Student: The target is an amidase from Mycobacterium simiae: MKIATLSKHSVAVAAVGLVVTGCSASRPAAGAHDTMPMMSMSVTAPTPVSGDQVAIDGFAFVPAALTVKAGTSVTWTNRDEEPHTVVATDGAFHSPGMGTGATFTHTFAAAGTFDYVCSIHPMMHGTVVVTA

The starting antibody Fv, numbered sequentially along each chain, is: VH: DVQLQESGPSLVKPSQTLSLTCSVTGDSVTRRSWSWIRKFPGNRLEYMGYVNLKGGIYYNPSLKSRISITRDTSKNQYYLDLNSVTTEDTATYYCANYRGEYWGQGTLVTVSA VL: DIVLTQSPATLSVTPGNSVSLSCRASQSVESLLHWYQQKSHESPRLLIKYASTLLSGIPSRFSGSGSGTDFTLSINSVETEDFGMYFCQQFLEAPKTFGGGTKLEIK

Computed backbone of the complex, before any changes:
Amino acid sequence: MKIATLSKHSVAVAAVGLVVTGCSASRPAAGAHDTMPMMSMSVTAPTPVSGDQVAIDGFAFVPAALTVKAGTSVTWTNRDEEPHTVVATDGAFHSPGMGTGATFTHTFAAAGTFDYVCSIHPMMHGTVVVTA
Amino acid sequence: DVQLQESGPSLVKPSQTLSLTCSVTGDSVTRRSWSWIRKFPGNRLEYMGYVNLKGGIYYNPSLKSRISITRDTSKNQYYLDLNSVTTEDTATYYCANYRGEYWGQGTLVTVSA
Amino acid sequence: DIVLTQSPATLSVTPGNSVSLSCRASQSVESLLHWYQQKSHESPRLLIKYASTLLSGIPSRFSGSGSGTDFTLSINSVETEDFGMYFCQQFLEAPKTFGGGTKLEIK
Repeated sequence: MKIATLSKHSVAVAAVGLVVTGCSASRPAAGAHDTMPMMSMSVTAPTPVSGDQVAIDGFAFVPAALTVKAGTSVTWTNRDEEPHTVVATDGAFHSPGMGTGATFTHTFAAAGTFDYVCSIHPMMHGTVVVTA
Repeated sequence: DVQLQESGPSLVKPSQTLSLTCSVTGDSVTRRSWSWIRKFPGNRLEYMGYVNLKGGIYYNPSLKSRISITRDTSKNQYYLDLNSVTTEDTATYYCANYRGEYWGQGTLVTVSA
Repeated sequence: DIVLTQSPATLSVTPGNSVSLSCRASQSVESLLHWYQQKSHESPRLLIKYASTLLSGIPSRFSGSGSGTDFTLSINSVETEDFGMYFCQQFLEAPKTFGGGTKLEIK
């Protein structure tokens, strides 16, 4: 589940209710990650992470893609032994080093697509899609 | 109860590959991240790399072209291969979990012609 | 690579006295720093995680402090079993790095 291109998967169609893309695609190509589709696109099942929380677990952001409304505060929690960071590729947010159990919270004020990585382990990618 | 033990040769010739095994008991090799660390003569410690619980790998860039870390979940072991060794690779090699809570007893590997 | 400089290289102490060992980082490692002890013919033993958290089973005479670039390991009333090498290790930025160590020896 790797996101190779910045924003490449921002094709989330506005879906509704049940379609909290809390996890785009976490991890295919070995679990890698590139999208489709359409079959489950608008309803990509999020993991059962609440719509404003992301776990860092097994060197992955879970869900890898999360959809929230503007004004939502999203909280990351590190469950790994290793430290991780949450760093927007455009510079909009940068967590400190997060040891096991640490949390980081960011409020997304404006609509947009925000790709981020772990700066310690750059193969770890995630996306927050913020709707108006 | 987690225990680690290194095994492998104590003498390796220059230009050969140094190969070590870490046997893990008391936990599954898939439940933690596992490291290789070495201590040179003179007490300098070097962190060589690790395999994470998903099988992902990190290598110290100073060793990147020469080092390989792999694991075998069925044997509950993980491995170090270091290619093209020189006498500068003479050290005591340790396996340990990523957090450093459990260490093997260490194995001295001498690289000598 | 983040360089950790430990001082002094050797510290001679009479048992019963207290000591402090220094570790300085070339750039901030926040609080992502561990302290290890290694006695002769033993493997490293983790004493302090995250700069100041004492591991279970480690005597309370050990403590750690500091953040950013400047860290201290303190041993209150050194006992004979405390002699050996002490290493700091950062894990904020890859590769993880160790300090050069401080040898604690009997005076």

Tutor: Every structure and binding effect here is inferred by computation, not measured.

Student: Light Tyr50 rests against the target's Gly99. Any binding benefit from light p.Tyr50Asn?

Tutor: None. It's a predicted liability, so tyrosine stays. The mutant cannot be placed reliably on the target, leaving its contacts unknown. Glycine exposes backbone that a flat ring can cover, and asparagine is probably too small to do the same.

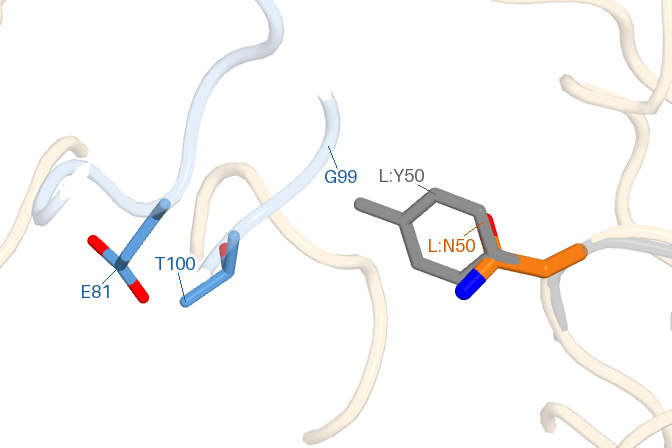
Light p.Tyr50Asn is overlaid on the baseline complex, with the old side chain gray, the new one orange, and target Glu81, Gly99 and Thr100 blue. The close-ups each come from a single predicted structure, whose polar contacts are dashed; the description keeps to bonds found in a majority of the models.

Student: Light Glu30 touches target Pro96 and hydrogen-bonds to the backbone of Gly97. Is it true that light p.Glu30Lys would leave binding unaffected?

Tutor: No, predicted binding would drop sharply. No dependable arrangement emerges for this mutant. Glutamate can accept a hydrogen bond from a backbone NH and lysine cannot, which may explain the loss, though the charge reversal could also matter.

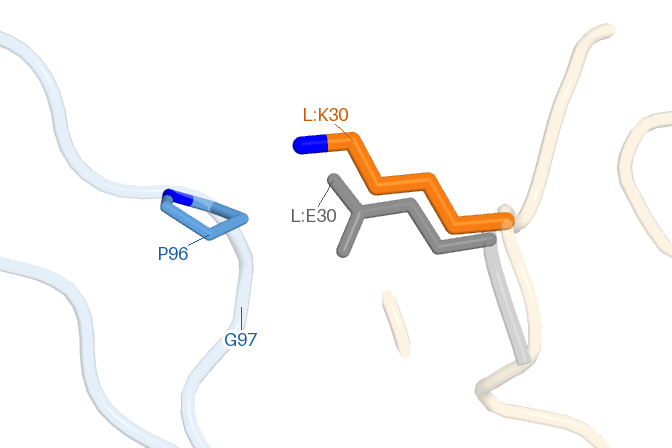
Light p.Glu30Lys is overlaid on the baseline complex beside target Pro96 and Gly97.

Student: Light Leu32 lies against target Pro83 and Gly97. Verdict on light p.Leu32Arg?

Tutor: Strongly detrimental, by prediction. The mutant's contacts are uncertain, but proline and glycine offer little to compensate a buried charge, so a long, charged arginine probably fits poorly.

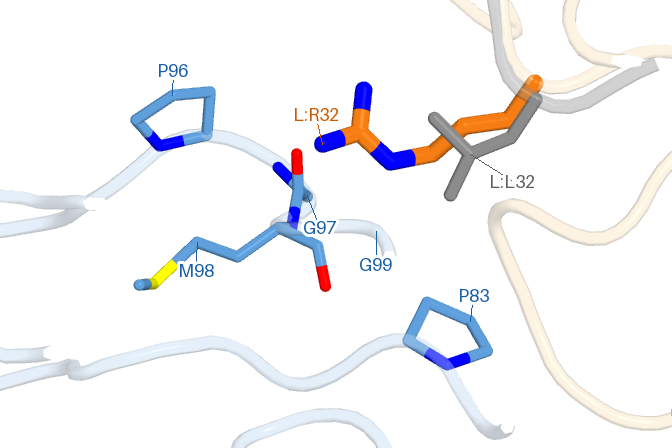
Light p.Leu32Arg is overlaid on the baseline complex near target Pro83 and Pro96 through Gly99.

Student: Heavy Leu53, in CDR-H2, only grazes target Gly58 and Phe59. Any binding benefit from heavy p.Leu53His?

Tutor: No benefit and no harm are predicted, so the baseline stands. Histidine hydrogen-bonds to target Asp57, the binder shifts, and heavy Ser33 settles against target Glu81. The new bond may only repay the cost of taking both polar groups out of water.

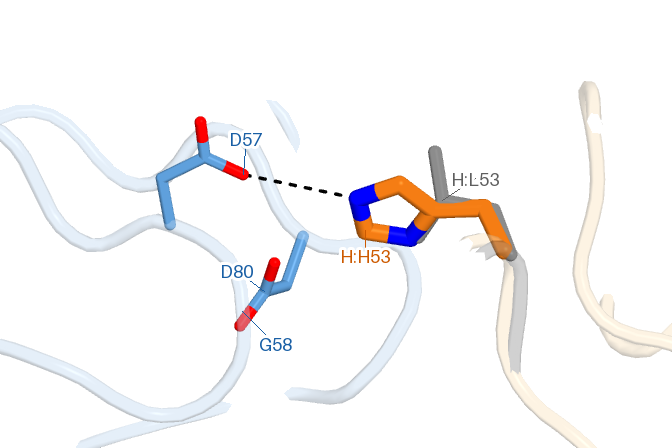
Heavy p.Leu53His is shown with target Asp57, Gly58 and Asp80.

Student: Back to light Leu32 and its contacts with target Pro83 and Gly97. Is it true that light p.Leu32Asn would leave binding unaffected?

Tutor: No, binding would be expected to drop. There is no trustworthy structure to inspect. Since asparagine is uncharged and near leucine's size, the result suggests that polarity itself is unwelcome here.

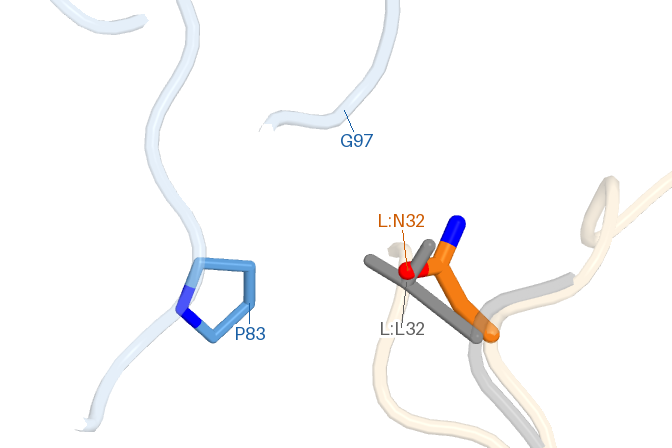
Light p.Leu32Asn is overlaid on the baseline complex beside target Pro83 and Gly97.

Student: Verdict on light p.Leu32Phe, replacing that same leucine against target Pro83 and Gly97?

Tutor: Beneficial in the prediction, and this mutant becomes the baseline. The binder shifts, and phenylalanine keeps the old contacts while also reaching target Met98. Its broad ring probably covers more of this patch while staying nonpolar, unlike arginine or asparagine.

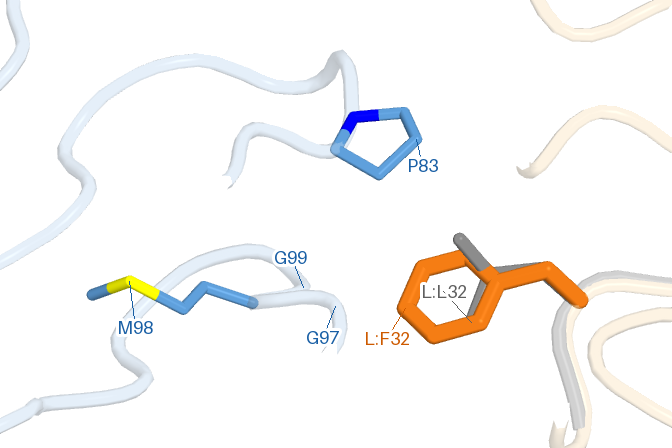
Light p.Leu32Phe is shown with target Pro83, Gly97, Met98 and Gly99.

Student: Heavy Lys54, in CDR-H2, leans on target Gly58. Any binding benefit from heavy p.Lys54Leu?

Tutor: None. It's a computed liability. Leucine still meets Gly58 after a shift in position, so the contacts don't explain the loss. Lysine's positive charge may be useful near the target's acidic Asp57.

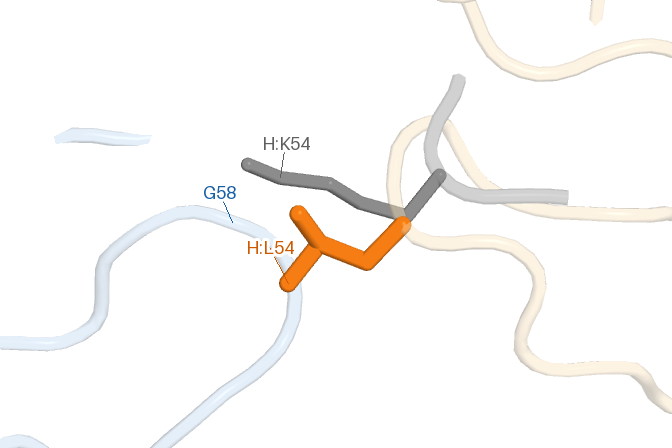
Heavy p.Lys54Leu appears beside target Gly58.

Student: Heavy Gly56, in the same loop, makes no consistent contact with the target. Is it true that heavy p.Gly56Gln would leave binding unaffected?

Tutor: Yes, essentially unaffected as modelled, so glycine stays. Glutamine touches target Gly58 and hydrogen-bonds to its backbone, and light Phe32 reaches target Gly99 as the binder shifts. However, hydrogen bonds from heavy Ser33 to target Glu82 and from heavy Tyr50 to target His121 disappear, and heavy Asn52 leaves target Phe59. The gains and losses seem to cancel.

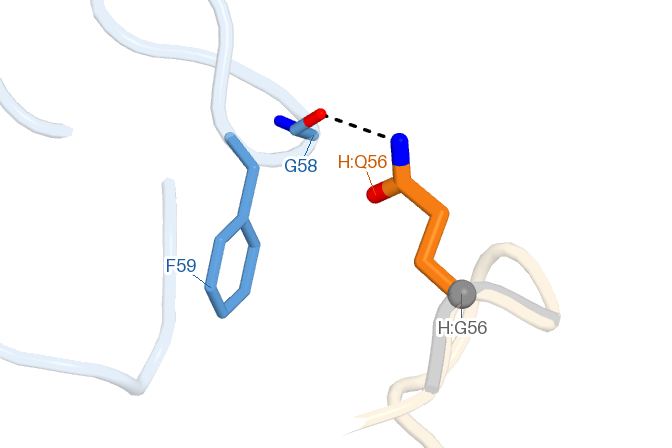
Heavy p.Gly56Gln is shown with target Gly58 and Phe59.

Student: Light Phe32 covers target Pro83, Gly97 and Met98. Verdict on light p.Phe32His?

Tutor: Detrimental to predicted binding. Histidine keeps Pro83 and Gly97 but loses Met98, while heavy Tyr98 gains a hydrogen bond to target His121 in the shifted complex. A ring alone is apparently not enough: histidine is smaller and more polar than phenylalanine.

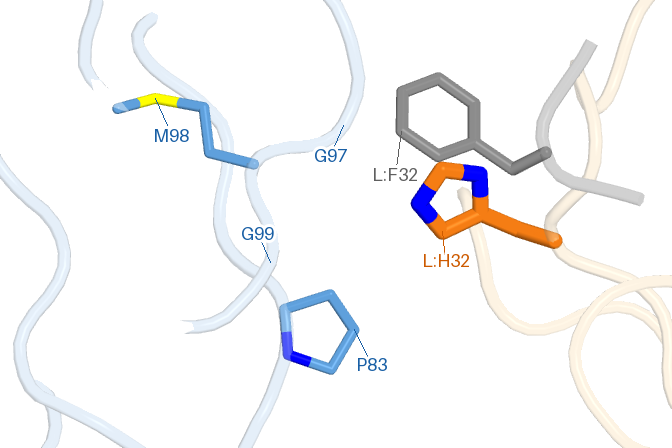
Light p.Phe32His appears with target Pro83, Gly97, Met98 and Gly99.

Student: Light Leu92, in CDR-L3, just brushes target Gly97 and Ile120. Any binding benefit from light p.Leu92Val?

Tutor: None. It's expected to be a liability. Valine skims target Ser119 and Ile120, and the binder moves. Heavy Tyr50 loses its hydrogen bond to target His121, and light Glu30 leaves target Pro96. The longer leucine may help seat the binder so that other residues make their contacts.

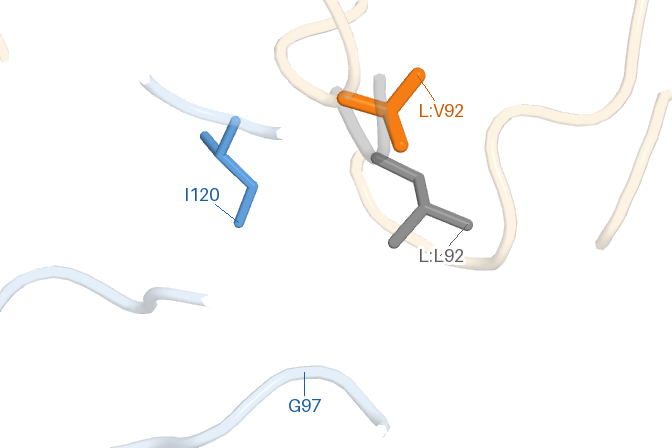
Light p.Leu92Val is shown with target Gly97 and Ile120.

Student: Heavy Arg32, in CDR-H1, has only glancing contact with target Glu81 in this baseline. Is it true that heavy p.Arg32His would leave binding unaffected?

Tutor: Yes, predicted binding is essentially unaffected, and the change is not kept. The binder sits differently, yet histidine's contact with Glu81 is just as marginal. Arginine's charge probably contributes little here.

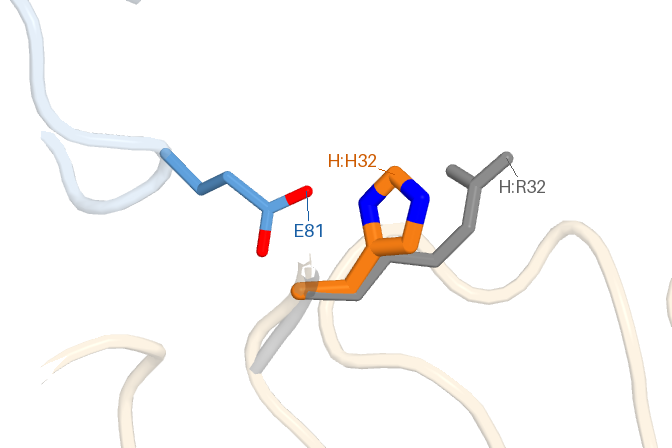
Heavy p.Arg32His appears near target Glu81.

Student: Heavy Leu53 has no lasting target contact in the current baseline. Verdict on heavy p.Leu53Tyr?

Tutor: Strongly beneficial, by prediction, making this the new baseline. Tyrosine hydrogen-bonds to target Asp57. With the accompanying shift, heavy Asn52 comes against target Gly58 and Glu82 and hydrogen-bonds to the latter. Histidine also bonds to Asp57, without benefit in the earlier baseline, so that bond alone is an unlikely explanation. Tyrosine's longer reach may let the whole loop sit more favorably.

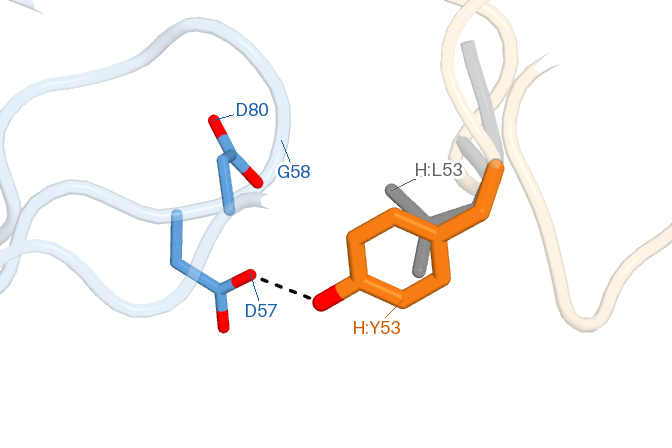
Heavy p.Leu53Tyr is shown with target Asp57, Gly58 and Asp80.

Student: Heavy Ile57 lightly touches target Phe59 and Met123. Any binding benefit from heavy p.Ile57Pro?

Tutor: None. It's a large predicted liability. Proline holds no consistent contact, and the binder shifts. Heavy Tyr53 gains contact and a hydrogen bond with target Asp80, but heavy Asn52 loses its hold on target Gly58 and Glu82. Proline restricts the backbone and lacks an amide hydrogen, so it may distort CDR-H2.

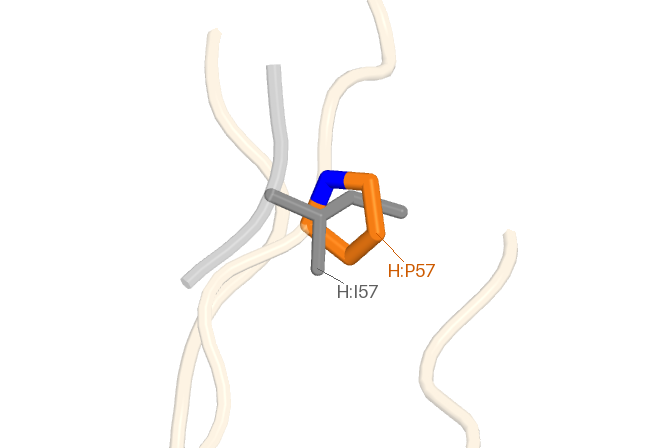
Heavy p.Ile57Pro is shown with no target residue close enough to draw.

Student: Heavy Tyr53 hydrogen-bonds to target Asp57. Is it true that heavy p.Tyr53Pro would leave binding unaffected?

Tutor: No, computed binding would drop, so tyrosine stays. The binder adopts a different placement, and proline makes no stable contact. It cannot donate a hydrogen bond to Asp57, and it may also reshape the loop.

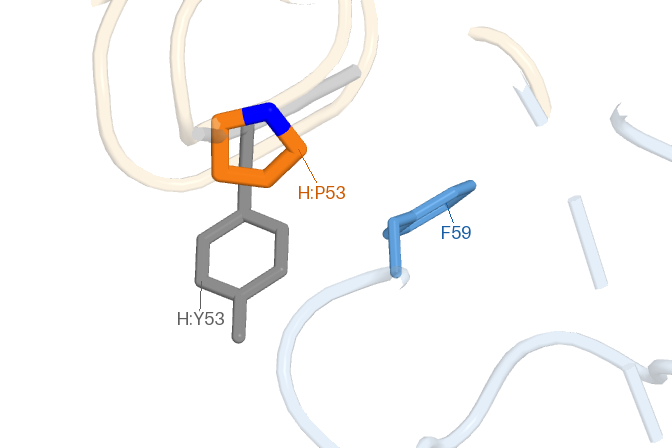
Heavy p.Tyr53Pro appears with target Phe59.

Student: Which design comes out best overall?

Tutor: The one carrying light p.Leu32Phe + heavy p.Leu53Tyr. It is predicted to bind far better than the start, with a confidently modelled interface. Its sequence is: VH: DVQLQESGPSLVKPSQTLSLTCSVTGDSVTRRSWSWIRKFPGNRLEYMGYVNYKGGIYYNPSLKSRISITRDTSKNQYYLDLNSVTTEDTATYYCANYRGEYWGQGTLVTVSA VL: DIVLTQSPATLSVTPGNSVSLSCRASQSVESFLHWYQQKSHESPRLLIKYASTLLSGIPSRFSGSGSGTDFTLSINSVETEDFGMYFCQQFLEAPKTFGGGTKLEIK

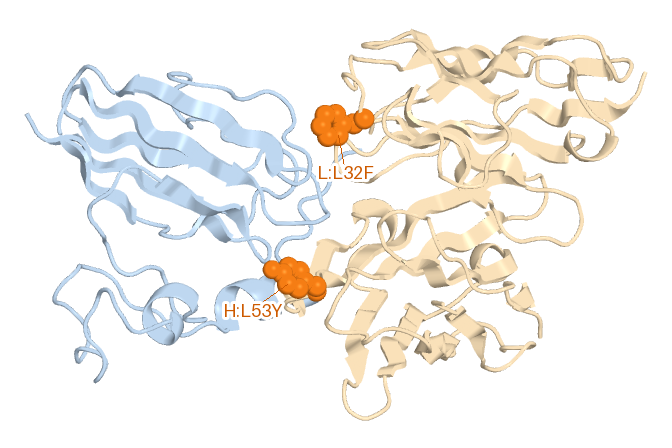
The whole final complex shows the target in pale blue, the binder in pale orange, and light Phe32 and heavy Tyr53 as orange spheres.

Student: So what does this target want from a binder?

Tutor: On the light chain, the predictions favor a large nonpolar ring at position 32, over target Pro83, Gly97 and Met98. They also favor keeping Glu30 as a hydrogen-bond acceptor for the target's backbone, along with aromatic Tyr50 and the longer aliphatic side chain of Leu92.

On the heavy chain, they favor hydrogen-bond donors and positive charge facing the target's acids. In the final model, Tyr53 hydrogen-bonds to target Asp57, and Lys54 forms a salt bridge with it. Heavy Ser33 and Asn52 bond to target Glu82, and heavy Arg99 pairs with target Glu81. Aromatic rings add coverage: heavy Tyr50 meets target Phe59 and His121, while heavy Tyr98 and light Phe91 lie against target Pro83. Of these, only Tyr53 and Lys54 are probed by changes, so the other roles rest on modelled contacts alone.

The predictions argue against polar or charged residues at light 32, charge reversal at light 30, smaller side chains at light 50 and 92, leucine at heavy 54, and proline at heavy 53 or 57. They also favor judging the whole interface, since a new hydrogen bond can come at the expense of contacts elsewhere.